# Shaping an antibody against a DUF2202 protein

The target is a DUF2202 domain-containing protein from Gammaproteobacteria.

Target sequence: MLVTGVPECCEVAWRAWHMDALYVGAFIEEVDMHDIEVAIDITSHEDIISVYEELLKGSRNHLRSFVSKIEAEGVVYKAQYLTQEEVDAIVDTSMERGSI

Starting antibody Fv, numbered sequentially along its heavy (H:) and light (L:) chains: VH: QVQLVQSGAEVKKPGASVKVSCKASGYTFTSYLMHWVRQAPGQGLEWMGYIDPEDGDTNYHQNFKDRVTMTRDTSISTAYMELSRLRSDDTAVYYCARDLQPTPLSTGLDPWGQGTTVTVSS VL: DIVMSQSPSSLSASVGDRVTITCKSSQSLRSFMSGLNRFAWYQQKPGKSPKLLIYWASKLESGVPDRFSGSGSGTDFTLTISSLQPEDFATYYCQQARGPFTFGQGTKLEIK

Folding the sequences together gives this model.
Amino acid sequence: MLVTGVPECCEVAWRAWHMDALYVGAFIEEVDMHDIEVAIDITSHEDIISVYEELLKGSRNHLRSFVSKIEAEGVVYKAQYLTQEEVDAIVDTSMERGSI
Amino acid sequence: QVQLVQSGAEVKKPGASVKVSCKASGYTFTSYLMHWVRQAPGQGLEWMGYIDPEDGDTNYHQNFKDRVTMTRDTSISTAYMELSRLRSDDTAVYYCARDLQPTPLSTGLDPWGQGTTVTVSS
Amino acid sequence: DIVMSQSPSSLSASVGDRVTITCKSSQSLRSFMSGLNRFAWYQQKPGKSPKLLIYWASKLESGVPDRFSGSGSGTDFTLTISSLQPEDFATYYCQQARGPFTFGQGTKLEIK
Repeated sequence: MLVTGVPECCEVAWRAWHMDALYVGAFIEEVDMHDIEVAIDITSHEDIISVYEELLKGSRNHLRSFVSKIEAEGVVYKAQYLTQEEVDAIVDTSMERGSI
Repeated sequence: QVQLVQSGAEVKKPGASVKVSCKASGYTFTSYLMHWVRQAPGQGLEWMGYIDPEDGDTNYHQNFKDRVTMTRDTSISTAYMELSRLRSDDTAVYYCARDLQPTPLSTGLDPWGQGTTVTVSS
Repeated sequence: DIVMSQSPSSLSASVGDRVTITCKSSQSLRSFMSGLNRFAWYQQKPGKSPKLLIYWASKLESGVPDRFSGSGSGTDFTLTISSLQPEDFATYYCQQARGPFTFGQGTKLEIK
């Protein structure tokens, strides 16, 4: 046994733990994007808004990556915090590059 | 199946208070924000605020902040809106309306209650 | 507070006509995180409560006839009725959900 050091039965547990980690990662991005959107709504400073928009771009890309990995296992990702429409609008678009 | 049923019409004098009830059925009451919207005769729609029925947290529009109290009773799936120190320009139909989706960020209201007419006159 | 301006204030049209109603917001309604527009259309008939027609600017609510459609993004939004029916006589309101909810002043649609 290598780093995992486990028999065949524990490979099933490792894969389940891996899927749980992907779902936790996706959840965190959904919550973070919500919190950033709220923060933008309460600030009037354009330079701070520009920083938040860049953070949102990164979070959208992270969510796309987590959802892609989850769906590669043959499941349809269901939104955990945002609306399903919001998640779909994000994950159905291409990875973002460059500045906003 | 999803339904919001409001209390009956009220006639009040200036300076009094009114409390309108909104009984929800056909869905999990605590999962959706409950909004209150009013409409003066011949006028458009004015958002007053919402309550989160799960914890009782509220968000009031600044125009009503000092006079409105929104509460709920989860045991009977009922939301309440109380408006105090009534003036003649508070004469309106008062609606409860459910947030469309069971999430913290939503964009619409569905369904609406049938409305409660509140008349404020001397 | 975000101001919603509807145009026209009223109009008359015949059964079968294509009708458009516009709404302009004082600031963008696009969600920074999703790009979706926090915008809805309502229909209200005399003596009745408002009825949700469209949300996310273009998504048709369940049970609403497909002659209704919504379009636009950012600050400029349009409600279209492709072939007006007698039951479409009503007042129509736009609404933004980006900030504290505000509604347009309404557009009264009368059938000739």

Every structure and binding outcome here is a prediction, untested by experiment.

## The CDR3 loops and the pocket around L:Met33

The first design puts arginine in place of H:Leu105, a CDR-H3 residue that rests against the target's His34 (target residues carry no prefix). Predicted affinity falls, and the starting antibody remains the current lead. The modelled complex is too uncertain to show what arginine touches, but a long, charged side chain may be a poor substitute for leucine's nonpolar contact with the histidine ring.

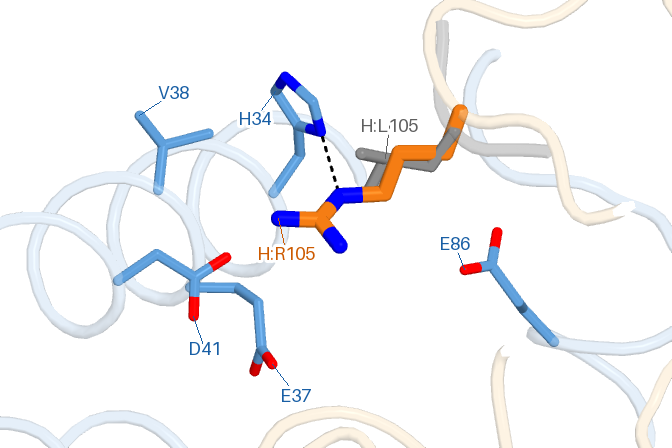
Arginine (orange) in place of H:Leu105 (gray), with target residues including His34, Glu37 and Asp41 in blue. Only one of the repeated predictions is pictured each time, with dashes for its possible hydrogen bonds; a bond that most other predictions lack is treated as absent in the text.

Next comes lysine in place of L:Gly99, a CDR-L3 residue with no lasting contact with the target. This design comes out ahead in the prediction and becomes the current lead. The lysine only grazes Asp41, so the benefit probably comes from placing a positive charge near an acidic surface.

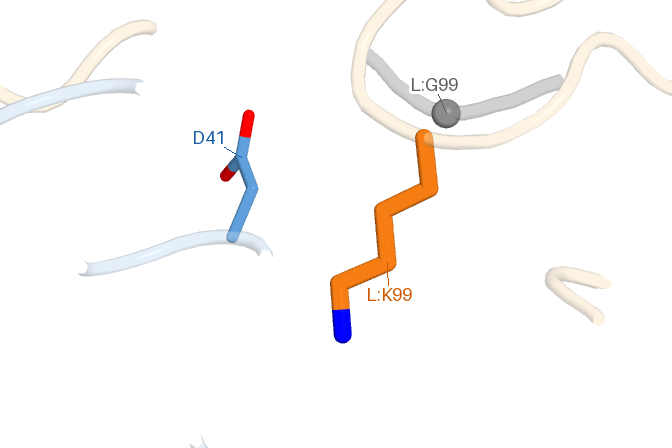
Lysine in place of L:Gly99, beside the target's Asp41.

A paired design has glycine in place of H:Thr103 and isoleucine in place of L:Met33. The threonine, in CDR-H3, leans on Thr83. The methionine, in CDR-L1, nestles among the target's Met33, Leu56, Leu82 and Glu86, while its backbone hydrogen-bonds to Glu37 and Arg60. Predicted affinity is about level, and neither replacement is kept.

Glycine gives up Thr83. Isoleucine touches the target's Met33, Glu37 and Leu82 and keeps the bond to Arg60, but loses Leu56, Glu86 and the bond to Glu37. L:Phe32 and L:Arg98 now pack against Glu37, so gains may offset losses.

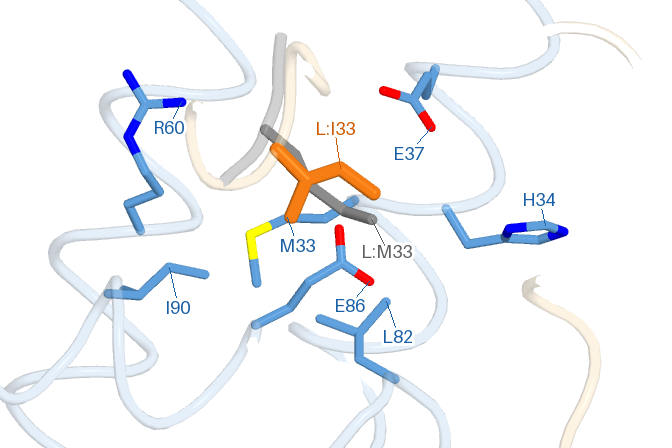
Isoleucine in place of L:Met33, with the target's Met33, Glu37, Arg60 and Leu82.

Another design puts alanine in place of H:Thr103, the residue leaning on Thr83. It is favored by the calculation and takes over as the current lead. Alanine only brushes Tyr81, Leu82 and Thr83, so added contact does not explain the gain. Perhaps a small side chain eases the fit against this target loop without making CDR-H3 as flexible as glycine would.

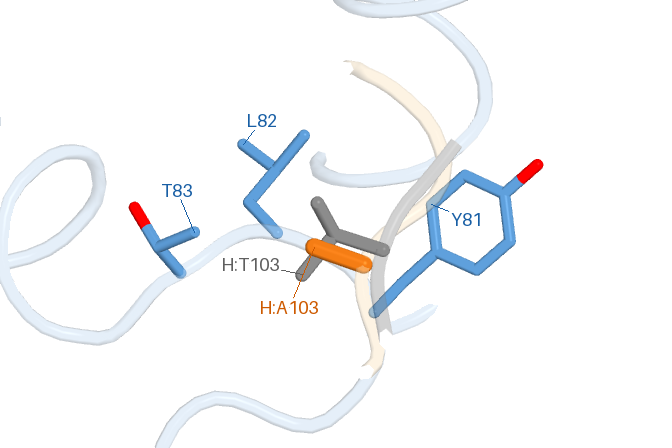
Alanine in place of H:Thr103, with the target's Tyr81, Leu82 and Thr83.

## Around Glu85 and along CDR-L1

In CDR-L1, isoleucine goes in place of L:Leu36, which lies against Glu85, Glu86 and Ala89 on a target helix. The design is expected to be a much weaker binder and is set aside. Isoleucine retains Glu86 and Ala89 but loses Glu85, while L:Phe32 picks up a contact with Glu37. Leucine and isoleucine are the same size, so shape is the likely issue: branching next to the backbone may spoil the fit.

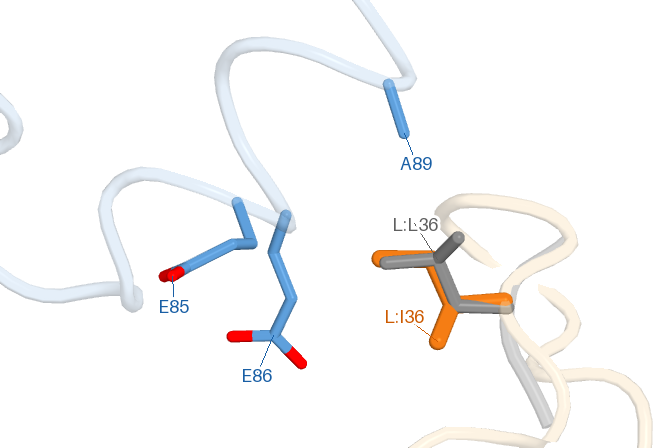
Isoleucine in place of L:Leu36, with the target's Glu85, Glu86 and Ala89.

The next design combines serine in place of H:Gln101 with tyrosine in place of L:Phe32. The glutamine touches Thr83 and hydrogen-bonds to Glu85. The phenylalanine lies against Ile40, Ile49 and Glu53, with its backbone hydrogen-bonded to Glu37 and Arg60. The prediction is close to a tie, so the current lead stands.

Tyrosine reproduces the phenylalanine's contacts, suggesting that either ring suits this patch. Serine loses the Glu85 bond and scarcely reaches Thr83, while H:Ala103 settles against Leu82.

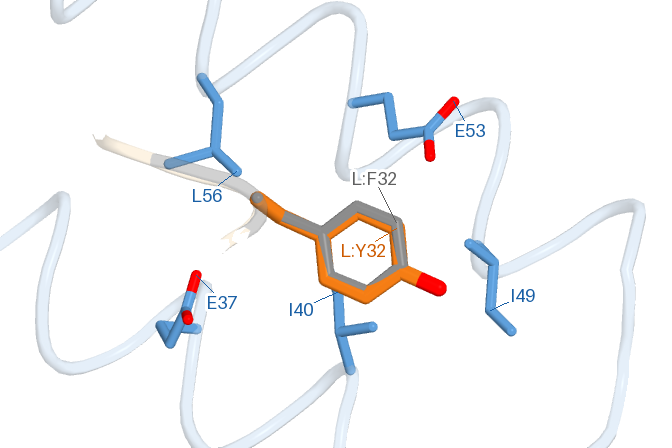
Tyrosine in place of L:Phe32, with the target's Glu37, Ile40, Ile49 and Glu53.

Back at Glu85, Glu86 and Ala89, a design puts tyrosine in place of their partner L:Leu36. Predicted affinity falls sharply, and leucine stays. No reliable bound arrangement emerges, though a bulky, rigid ring plausibly cannot fit where leucine meets the helix.

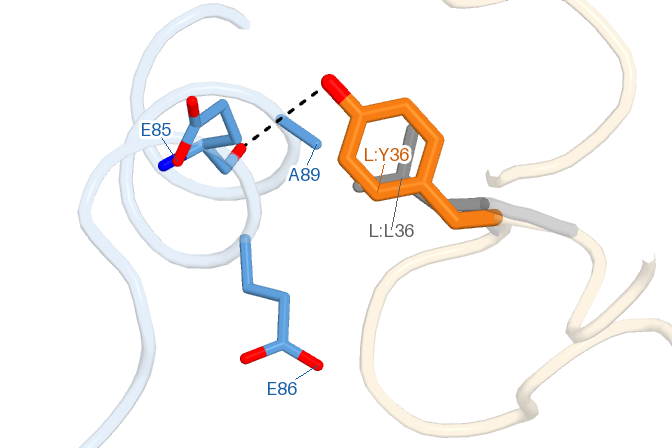
Tyrosine in place of L:Leu36, with the target's Glu85, Glu86 and Ala89.

Serine in place of H:Gln101 now appears alone, removing the side chain that reaches Thr83 and Glu85. Predicted affinity is essentially unchanged, and the current lead keeps glutamine. Serine again makes only a glancing contact with Thr83. The hydrogen bond to Glu85 thus seems to add little, possibly because water can replace it at low cost.

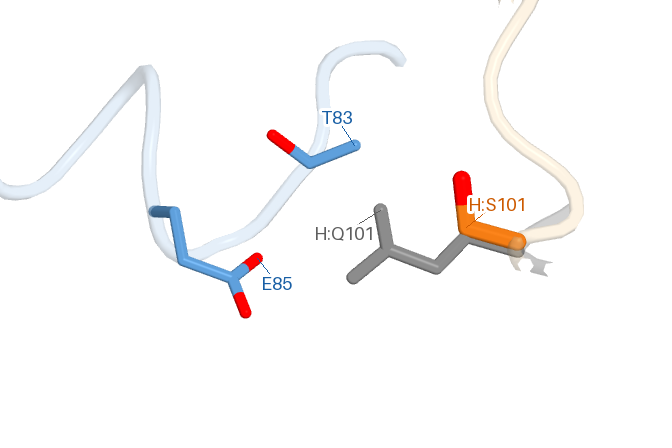
Serine in place of H:Gln101, with the target's Thr83 and Glu85.

## CDR-H3 at His34 and Tyr81

This design puts phenylalanine in place of H:Pro104, whose ring sits against both His34 and Tyr81. It is strongly disfavored by the calculation and is dropped. Phenylalanine holds on to His34 but loses Tyr81, and H:Gln101 no longer bonds to Glu85. That bond already appears dispensable, so the likelier cost is losing proline's compact fit and its restraint on the loop backbone.

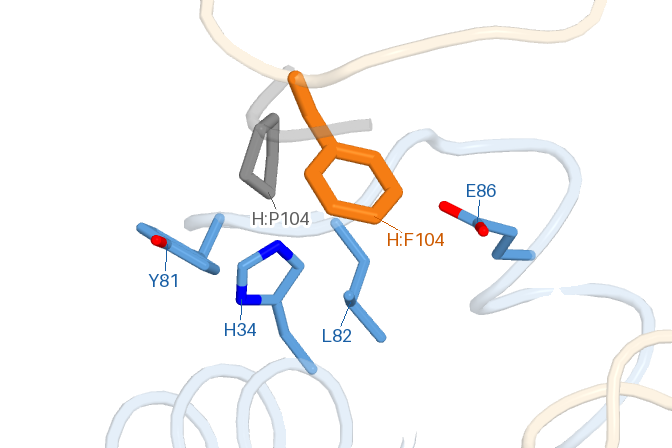
Phenylalanine in place of H:Pro104, with the target's His34, Tyr81, Leu82 and Glu86.

Tryptophan in place of H:Pro104 alters the same contact with His34 and Tyr81. The design comes out behind the current lead in the prediction, though by less than the phenylalanine version. Again only His34 is retained, and L:Met33 stops packing against Glu37. Since the larger ring costs less, bulk alone is an unlikely explanation, which points again to the missing proline.

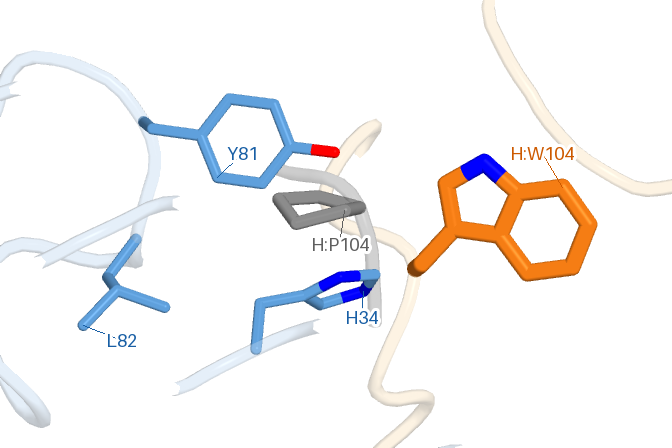
Tryptophan in place of H:Pro104, with the target's His34, Tyr81 and Leu82.

## The target from Tyr81 to Ile90

Here CDR-L1 receives arginine in place of L:Phe32 and proline in place of L:Ser34. The phenylalanine covers Ile40, Ile49 and Glu53 and bonds through its backbone to Glu37 and Arg60, while the serine tucks against Glu86 and Ile90. The result is expected to be a far weaker binder than the current lead.

The model cannot place this antibody with confidence. Arginine would bring charge to a partly nonpolar patch, and proline could distort the loop, but their effects cannot be separated.

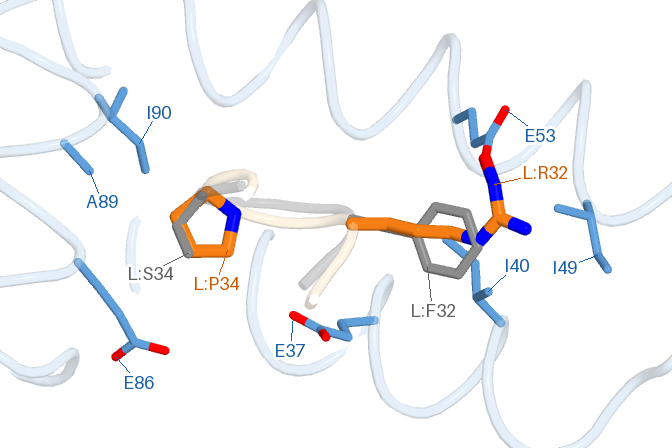
Arginine in place of L:Phe32 and proline in place of L:Ser34, with the target's Ile40, Glu53, Glu86 and Ile90.

Asparagine in place of L:Ser34 changes only the residue tucked against Glu86 and Ile90. Predicted affinity falls steeply, so serine remains. Asparagine keeps those contacts and even adds a hydrogen bond to Glu86, so the contacts do not account for the drop. The space may simply be too tight for a larger side chain to occupy without strain.

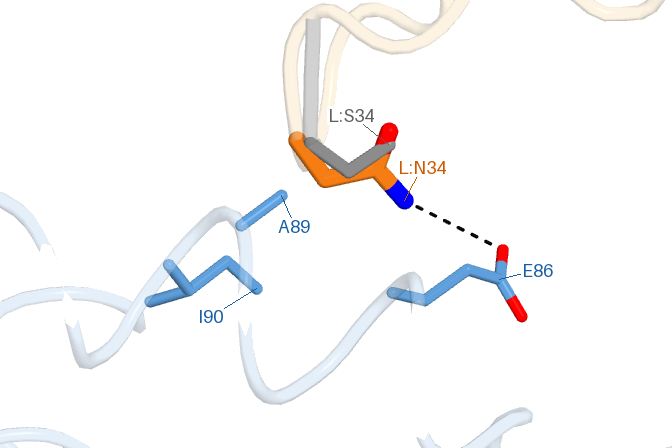
Asparagine in place of L:Ser34, with the target's Glu86, Ala89 and Ile90.

Along the same helix, phenylalanine in place of L:Leu36 accompanies methionine in place of L:Trp56. The leucine meets Glu85, Glu86 and Ala89, and the CDR-L2 tryptophan lies across Thr83, Glu85 and Glu86. The pair comes out far behind in the prediction and is discarded, with no dependable structure to inspect. Trouble with a ring at L:36 would agree with the tyrosine result, but losing tryptophan's broad surface could also matter.

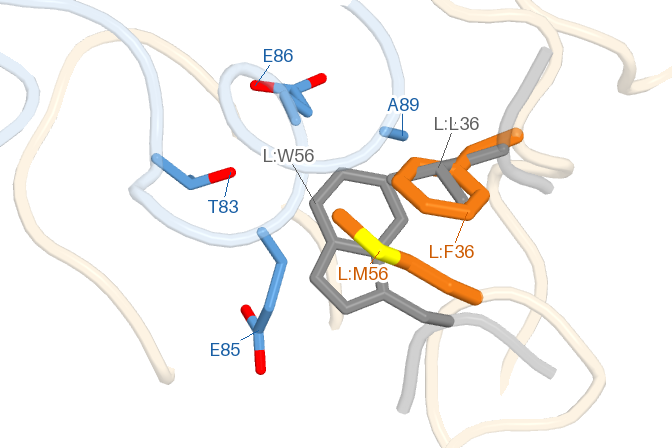
Phenylalanine in place of L:Leu36 and methionine in place of L:Trp56, with the target's Thr83, Glu85, Glu86 and Ala89.

A CDR-H3 design has tyrosine in place of H:Pro102, which just skims Tyr81, and histidine in place of H:Pro104, which contacts His34 and Tyr81. It is disfavored by the calculation, and both prolines stay.

The tyrosine still only skims Tyr81, and histidine retains just His34. H:Gln101 loses its bond to Glu85, and L:Arg38 its salt bridges to Glu37 and Glu86. A looser loop may be disturbing its neighbors, although neither replacement can be singled out.

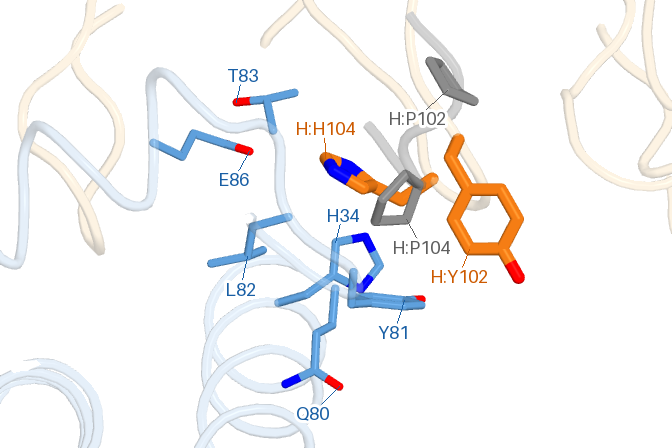
Tyrosine in place of H:Pro102 and histidine in place of H:Pro104, with the target's His34, Tyr81 and Leu82.

## CDR-L1 near Arg60

Tyrosine in place of L:Phe32 now comes with tyrosine in place of L:Gly35. The phenylalanine contacts Ile40, Ile49 and Glu53, plus Glu37 and Arg60 through its backbone, whereas the glycine has no consistent partner. Predicted affinity rises, and both replacements enter the current lead.

L:Tyr32 keeps the old contacts except Ile49. L:Tyr35 lies against Arg60 and hydrogen-bonds to it, a natural pairing because tyrosine offers arginine both an aromatic face and a hydroxyl. L:Tyr35 is the likelier source of the gain, since L:Tyr32 made little difference alongside H:Ser101, but it is not tested alone.

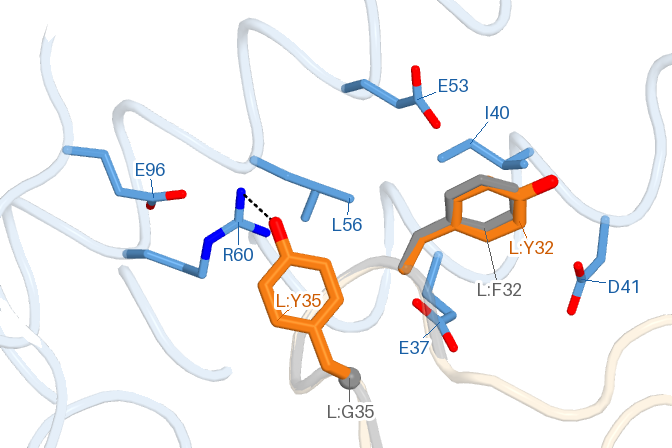
Tyrosines in place of L:Phe32 and L:Gly35, with the target's Glu37, Ile40, Glu53 and Arg60.

Another design puts aspartate in place of L:Ser34, next to Glu86 and Ile90, and arginine in place of L:Tyr35, the partner of Arg60. It is expected to be a much weaker binder, so neither replacement is carried forward. Its position on the target is uncertain. Repulsion is plausible at either site, with aspartate near Glu86 and arginine near Arg60, as is crowding where serine used to sit.

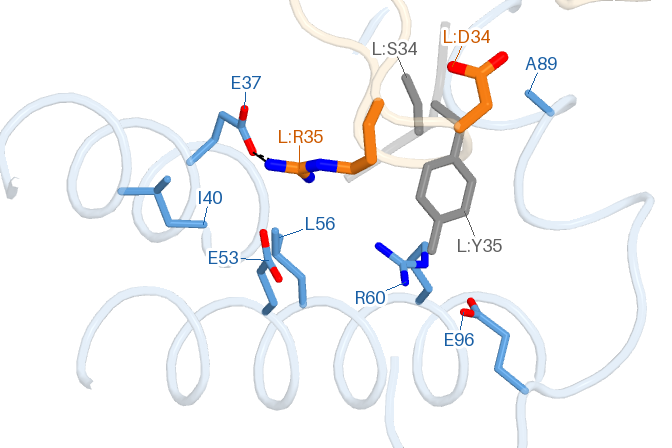
Aspartate in place of L:Ser34 and arginine in place of L:Tyr35, with the target's Glu37, Arg60, Ala89 and Glu96.

## The whole interface

The best design overall has alanine in place of H:Thr103, tyrosines in place of L:Phe32 and L:Gly35, and lysine in place of L:Gly99. It is expected to be a far stronger binder than the starting antibody, and its interface is modelled with confidence.

Final sequence: VH: QVQLVQSGAEVKKPGASVKVSCKASGYTFTSYLMHWVRQAPGQGLEWMGYIDPEDGDTNYHQNFKDRVTMTRDTSISTAYMELSRLRSDDTAVYYCARDLQPAPLSTGLDPWGQGTTVTVSS VL: DIVMSQSPSSLSASVGDRVTITCKSSQSLRSYMSYLNRFAWYQQKPGKSPKLLIYWASKLESGVPDRFSGSGSGTDFTLTISSLQPEDFATYYCQQARKPFTFGQGTKLEIK

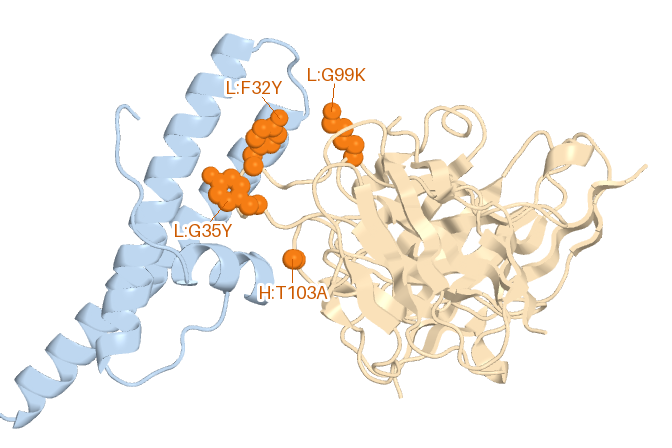
The final complex, with the target in pale blue, the antibody in pale orange and the changed side chains as orange spheres.

Against this target, the predictions favor a closely fitted CDR-L1. That means an aromatic ring at L:32 against Ile40, a nonpolar side chain at L:33 against the target's Met33 and Leu82, and backbone hydrogen bonds to Glu37 and Arg60. They also favor a small serine at L:34, probably tyrosine at L:35 for Arg60, and leucine at L:36, which shares the Glu85 helix with L:Trp56.

Around that core, positive side chains meet the target's acids in the model: L:Arg38 at Glu86, L:Lys59 at Glu85, L:Arg98 at Glu37 and Asp41, and L:Lys99 at Asp41. In CDR-H3, the calculation prefers alanine at H:103, proline at H:104 and leucine at H:105, while accepting glutamine or serine at H:101.

The predictions argue against aromatic rings at H:104, arginine at H:105, isoleucine or a ring at L:36, and larger side chains at L:34, even one that adds a hydrogen bond. More tentatively, they discourage placing like charges opposite Glu86 and Arg60.